Engineer: How does a small helical protein grip a surface where tryptophan and leucine lie among charged side chains and a glycine-rich loop? That is the problem at this site on phosphoribosyl-AMP cyclohydrolase from Enorma.

The target sequence is: MTIDDLTFDDRGLIPAVVQQYDTGEVLMVAWMNAESLRLTQETGTTWFWSRSRQELWNKGATSGNMQQVKEVLADCDADTLLVKVDSPGPACHTGNRTCFFQHLGSAE

The starting binder, an 80-residue minibinder, is: GLSEEEMLRRVIERLREALAEKGLELDEEARRVVEEVLRQIMENGPRSIRYMRYSEAHQRYVNEAMRVYFEIKREAEAAQ

Predicted starting complex, target first:
């Protein structure tokens, strides 16, 4: 399967779940377009599309906490990616290991 | 094959066009950073990006330059 086989949404985007390759820990979720995915494949580092800034970004480029790609999988409908990475540092801009650190409580 | 200098020339030319469409200019400092990153990529391979750091102010320029570089590379390979 290649990039051309993927189902991008009407914005040209596909969601990517980023997982630590050896622990299975889900680190973050972000969006890719075809160009960021090609860059991810070419460089072995994760590249995303920023919906708010409308531009490419290379995760860890400033901090040095790069996510080194081990494997990229598509789900059964080819509309979601699982990106397995070796990420020794924090994956979230907050400094947390993952972006999933707040617990969703019951509404009142 | 394109030589390193010809690849850099082509990338910079197309990068300036792409940035202009976004209302941005490639100043001399950003150009120097872009060229250094691309030289490292061409000499050491694209995976070498993982050992590079560039300021937040330069990220936009470097990121667009990387996109342009691989676009030109793919075009050159397709022409063979």
């Amino acid at each position: 399967m290649t990039i051309d086989d993927l189902t991008f949404d009407d914005r040209g985007l596909i969601p990517a779940v980023v997982q630590q390759y050896d622990t299975g820990e889900v680190l973050m979720v972000a969006w890719m377009n075809a160009e960021s995915l090609r860059l991810t494949q070419e460089t072995g580092t994760t590249w995303f599309w920023s919906r708010s800034r409308q531009e490419l970004w290379n995760k860890g480029a400033t901090s040095g906490n790069m996510q080194q790609v081990k494997e990229v999988l598509a789900d059964c409908d080819a509309d979601t990616l699982l990106v397995k990475v070796d990420s020794p540092g924090p994956a979230c801009h907050t400094g947390n290991r993952t972006c999933f650190f707040q617990h969703l409580g019951s509404a009142e | 094959g394109l030589s390193e200098e010809e690849m850099l020339r082509r990338v910079i030319e197309r990068l300036r066009e792409a940035l202009a469409e976004k209302g941005l200019e490639l100043d001399e400092e950003a150009r120097r950073v872009v060229e250094e990153v691309l030289r490292q990529i061409m000499e050491n391979g694209p995976r070498s990006i993982r050992y590079m750091r560039y300021s937040e102010a330069h990220q936009r320029y470097v990121n667009e330059a990387m996109r342009v570089y691989f676009e030109i590379k793919r075009e050159a390979e397709a022409a063979q």

Analyst: Every structure and outcome here is computed, and none comes from a binding measurement. Initially, the binder's third helix lies against target E42, T43 and Q68, and its fourth against E35, L39, W47 and L56. The loop between them meets the target loop from A61 to G64. Each step is compared with the incumbent, the best design so far.

Engineer: What does R53L do in the binder's loop?

Analyst: Predicted affinity decreases. Arginine rests against target G64, whereas leucine only grazes A61 through G64. A shorter, nonpolar side chain seems poorly suited to this polar loop.

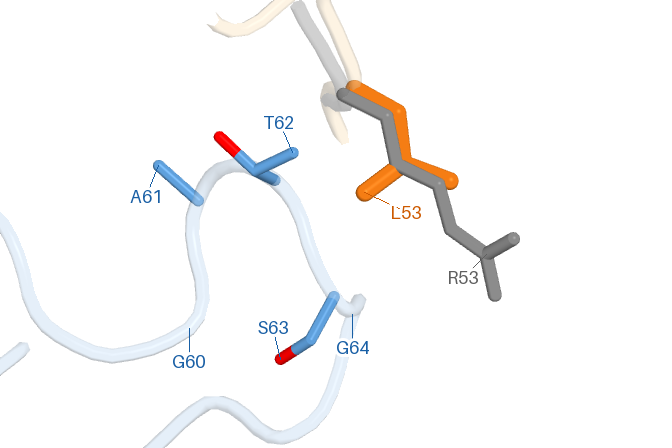
R53L beside target G60 through G64, with the old side chain gray, the new one orange and target residues blue. Here and below, any dashes link polar atoms that lie close in one sampled model; some don't hold up in repeat predictions, and the text doesn't count them.

Engineer: And P46A/I49W/R53K, spanning the third helix and loop?

Analyst: Predicted affinity decreases sharply. The original residues touch target E42, T43 and G64, but the variant has no reliable bound position. Tryptophan may be hard to accommodate, though no mutation can be singled out.

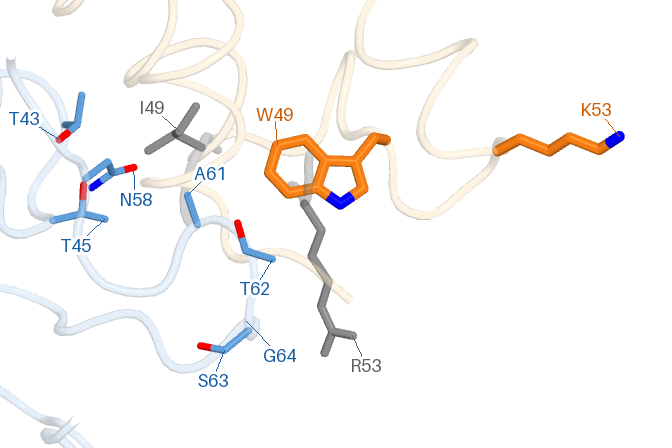
R53K and I49W laid onto the earlier design's pose, near target T43, T45, N58 and A61 through G64.

Engineer: What about R60G in the fourth helix?

Analyst: It decreases predicted affinity. Binder R60 forms a salt bridge with target E55, despite lying near the positive target R53. Glycine keeps no lasting contact, and its flexibility may also weaken the helix.

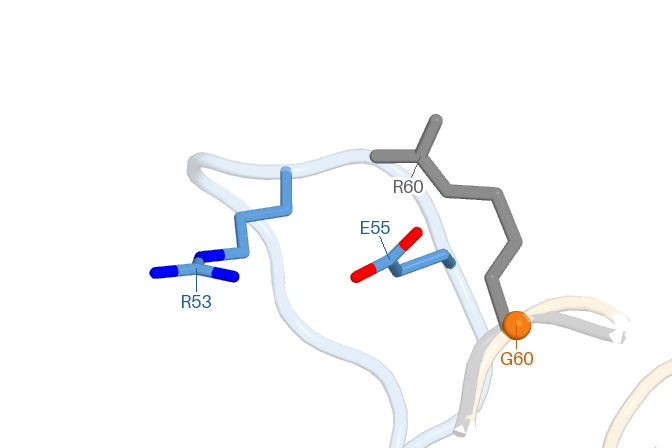
R60G with target R53 and E55.

Engineer: How does R47E fare in the third helix?

Analyst: There is a decrease in predicted affinity. Arginine only brushes target E42, T43 and G44, and glutamate brushes just T43. Binder Y54 also loses its packing on target A61. Placing a negative charge near E42 is a plausible cause.

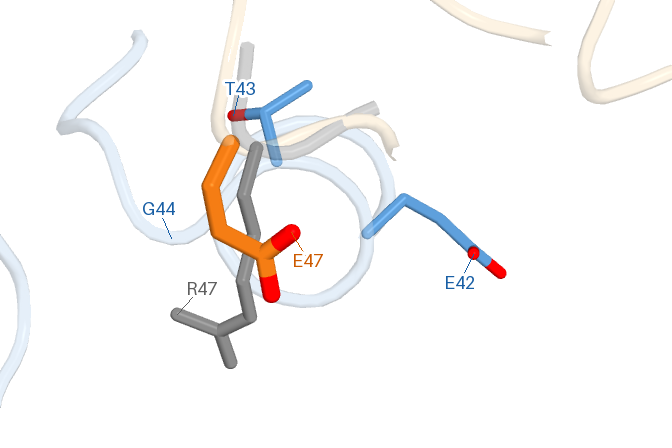
R47E beside target E42, T43 and G44.

Engineer: Take P46A/R60K/M66F, across both of those helices.

Analyst: The decrease in predicted affinity is large. In the incumbent, these positions meet target E42 and T43, E55, and W47 respectively. The variant cannot be placed with confidence. Rigid phenylalanine might fit against W47 less easily than methionine, but its effect is not isolated.

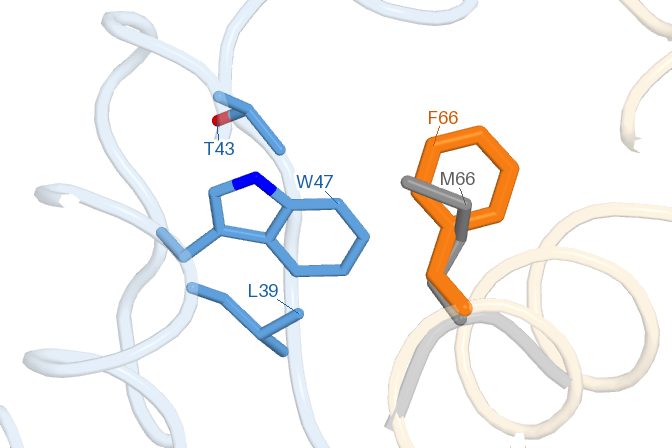
M66F near target L39, T43 and W47.

Engineer: What comes of replacing binder arginines with R47S/R50D/R67Q?

Analyst: Predicted affinity decreases steeply. Binder R50 normally lies against target Q68, and R67 against E35 and L56, while R47 makes little contact. No dependable complex emerges. Losing so much positive charge near target E35 and E42 could contribute.

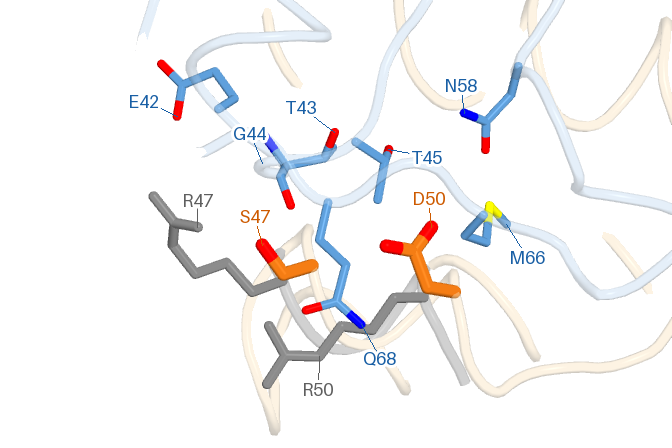
R50D and R47S laid onto the earlier design's pose, near target E42 through T45, N58, M66 and Q68.

Engineer: And Q59E alone, in the fourth helix?

Analyst: This greatly decreases predicted affinity. Glutamine hydrogen-bonds to target T62, and with glutamate the binding arrangement becomes uncertain. The shapes are similar, which suggests that the new charge or the loss of the amide's hydrogen-bond donor is responsible.

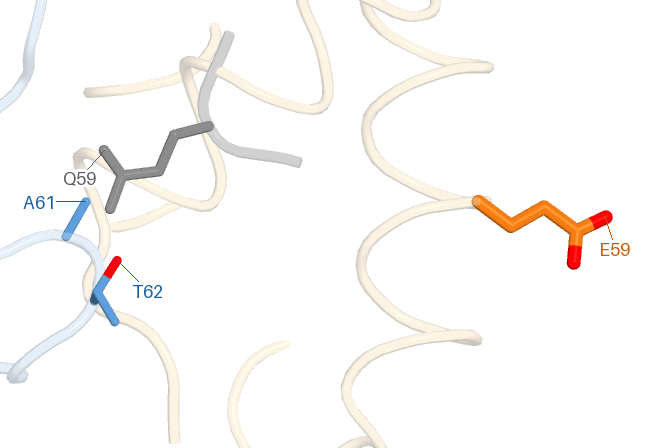
Q59E laid onto the earlier design's pose, beside target A61 and T62.

Engineer: What happens with R53Y in the loop?

Analyst: Predicted affinity decreases. The contact with target G64 disappears, and tyrosine merely skims A61 and T62. Its stiff ring may follow the target loop less well than arginine's flexible chain.

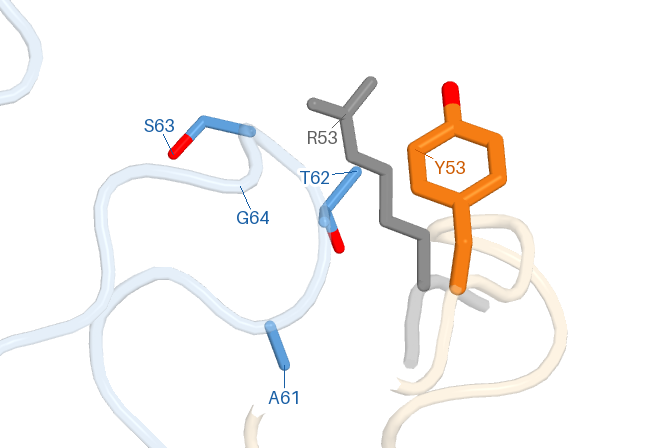
R53Y beside target A61 through G64.

Engineer: How about I49Y/E56R/N63F, in the third and fourth helices?

Analyst: Predicted affinity increases, and this becomes the incumbent. Where isoleucine packs only against target T43, Y49 also reaches W47, N58 and M66 and hydrogen-bonds to N58. Binder F63 gives up asparagine's hydrogen bond to the target L56 backbone, but extends its packing from W47 to W57, N58 and A61.

Binder position 56 hardly touches target T62 either way, while binder R53 gains a hydrogen bond to the target G64 backbone. Broader aromatic coverage around W47 is a likely explanation, although the mutations share the credit.

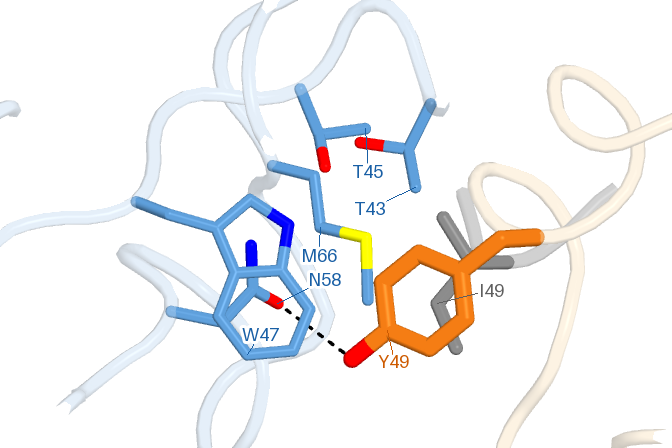
I49Y with target T43, T45, W47, N58 and M66.

Engineer: From there, what does Y54F do in the loop?

Analyst: It increases predicted affinity and is kept. In the incumbent, tyrosine scarcely touches target A61, whereas phenylalanine packs against it. Removing the hydroxyl may let the ring settle closer, even though binder R53 loses its hydrogen bond to target G64.

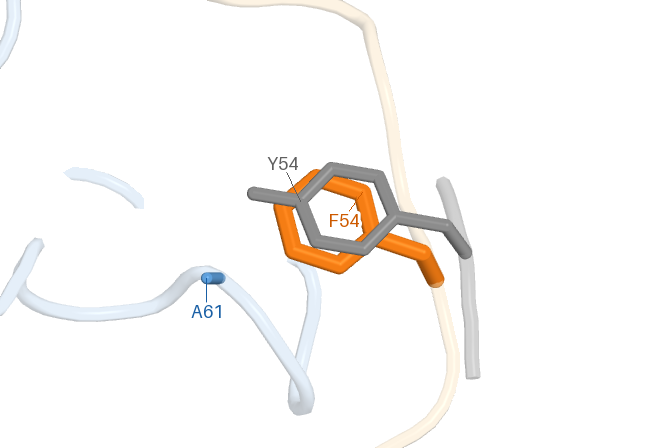
Y54F beside target A61.

Engineer: And A30S/P46A, in the second and third helices?

Analyst: With this pair, predicted affinity increases, so both carry forward. Binder position 30 has no steady target contact, alanine at 46 meets target E42 as proline does, and binder F54 loses its packing on A61. These contacts do not explain the gain. P46A also appears in two earlier sets that fare badly, a warning against blaming every member of a group.

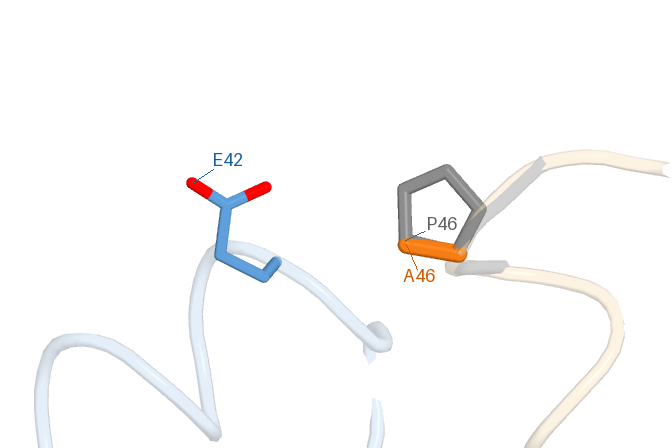
P46A beside target E42.

Engineer: What about E17K/V33L/Y51H, spread over the first three helices?

Analyst: An increase in predicted affinity makes this the incumbent. None of these positions holds a contact with the target before or after, although binder R74 now packs against target R38. Any effect is presumably indirect, perhaps through the binder's fold or overall charge.

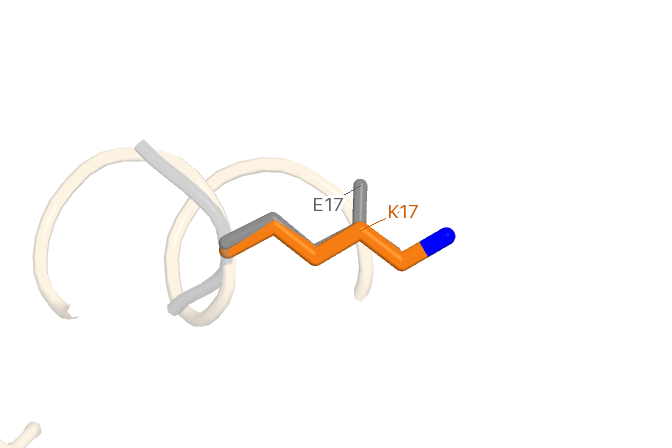
E17K, with no target residue close enough to be drawn.

Engineer: How does R50N/R53N fare, in the third helix and loop?

Analyst: Predicted affinity decreases. Binder N50 keeps arginine's contact with target Q68, adds packing on T45, and hydrogen-bonds to Q68 and the T43 backbone. Binder R74 also gains a salt bridge with target E35. However, the incumbent's R53 now hydrogen-bonds to the target T62 backbone and packs on S63, and N53 barely reaches that loop. Binder A46 loses target E42 too. The losses apparently outweigh the new bonds.

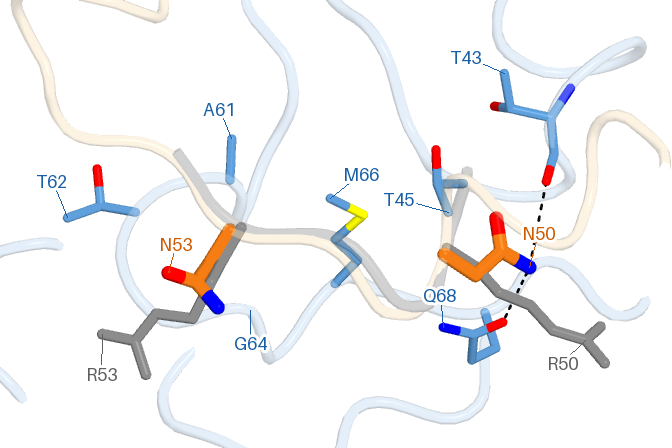
R50N and R53N near target T43, T45, A61, T62, G64, M66 and Q68.

Engineer: And R53E in the loop?

Analyst: It brings a large decrease in predicted affinity. Arginine's hold on target T62 and S63 gives way to glancing contact. Glutamate cannot donate a hydrogen bond to a backbone carbonyl, and its negative charge may be unwelcome there.

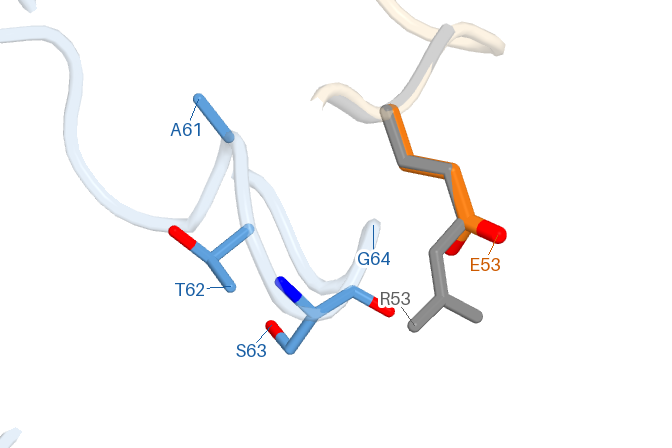
R53E beside target A61 through G64.

Engineer: What follows from Y49V/F54Q/R67M, across both contact helices and the loop?

Analyst: Predicted affinity decreases substantially. Binder V49 retains only target T43, losing W47, N58 and M66. Binder M67 still packs on target E35 and L56 but lacks the salt bridge that R67 now makes with E35. Binder Q54 preserves the backbone-to-backbone hydrogen bond with target A61.

Elsewhere, binder R53 gains a hydrogen bond to the target S63 backbone and F70 gains packing on T43, while binder A46 and Q59 lose packing on E42 and A61. The missing tyrosine ring and salt bridge are plausible causes, but cannot be separated.

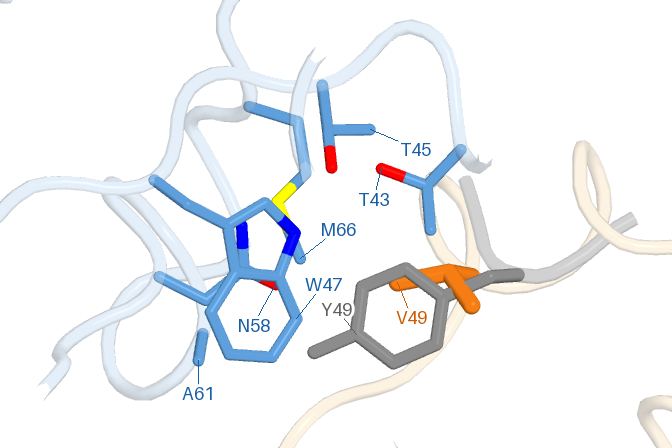
Y49V with target T43, T45, W47, N58, A61 and M66.

Engineer: Consider R50T/R56L/M66S, in the third and fourth helices.

Analyst: Here predicted affinity decreases heavily. Binder R50 and M66 ordinarily rest on target Q68 and W47, with R56 just brushing T62. The variant has no trustworthy placement. Shorter side chains might leave Q68 and W47 uncovered, though that is only an inference.

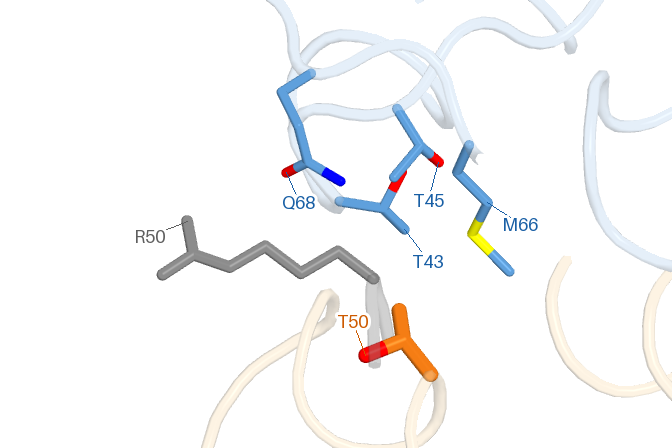
R50T laid onto the earlier design's pose, near target T43, T45, M66 and Q68.

Engineer: What does R53Q do in the loop?

Analyst: Predicted affinity is essentially unchanged, so the incumbent stays. Glutamine keeps the hydrogen bond to the target T62 backbone, adds one to the S63 backbone, and packs along T62 through G64. Positive charge therefore seems dispensable. A long, flexible hydrogen-bond donor fits the pattern, given the shorter reach of asparagine and the results with leucine, tyrosine and glutamate.

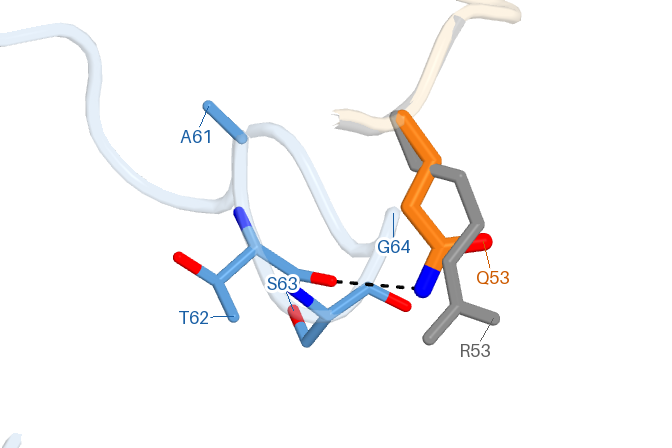
R53Q beside target A61 through G64.

Engineer: And R53E/F63N, in the loop and fourth helix?

Analyst: Predicted affinity decreases by a wide margin. The mutations remove the arginine that meets target T62 and S63 and the ring that covers W47, W57, N58 and A61, leaving no confidently modelled complex. R53E alone already carries a large predicted cost, so this says little about F63N itself.

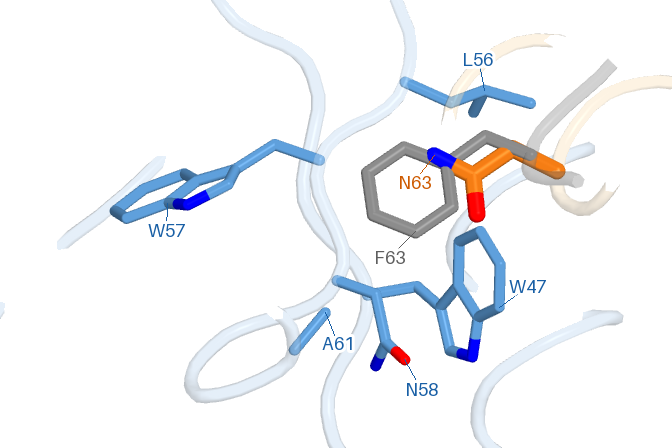
F63N near target W47, L56, W57, N58 and A61.

Engineer: Which design is best overall?

Analyst: The one carrying E17K/A30S/V33L/P46A/I49Y/Y51H/Y54F/E56R/N63F. Its predicted affinity is far above that of the starting binder, and its interface is modelled with confidence.

Its sequence is: GLSEEEMLRRVIERLRKALAEKGLELDEESRRLVEEVLRQIMENGARSYRHMRFSRAHQRYVFEAMRVYFEIKREAEAAQ

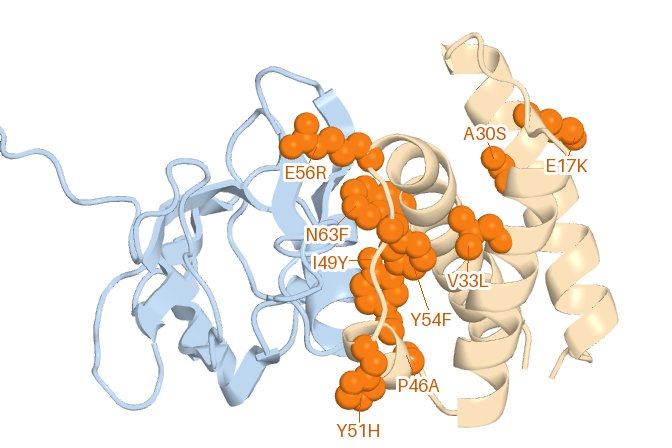
The whole final complex, with the target pale blue, the binder pale orange and side chains that differ from the start as orange spheres.

Engineer: So what does this target want from a binder?

Analyst: The predictions favor a nonpolar core around target W47, formed by binder Y49, F63 and M66, with the tyrosine also hydrogen-bonding to target N58. Binder F70 extends the packing to target L39 and E42. Those assignments rest on contacts and grouped mutations.

Along the target loop, single mutations give clearer guidance. The predictions favor glutamine over glutamate at binder position 59, arginine or glutamine at 53, and phenylalanine over tyrosine at 54. Around the edge, they favor keeping binder R47 and R60 and, less certainly, R50 against target Q68 and R67 paired with target E35.

They argue against acidic residues at binder positions 47, 53 and 59, leucine or tyrosine at 53, and glycine at 60. More tentatively, they also discourage shrinking the side chains that cover target W47.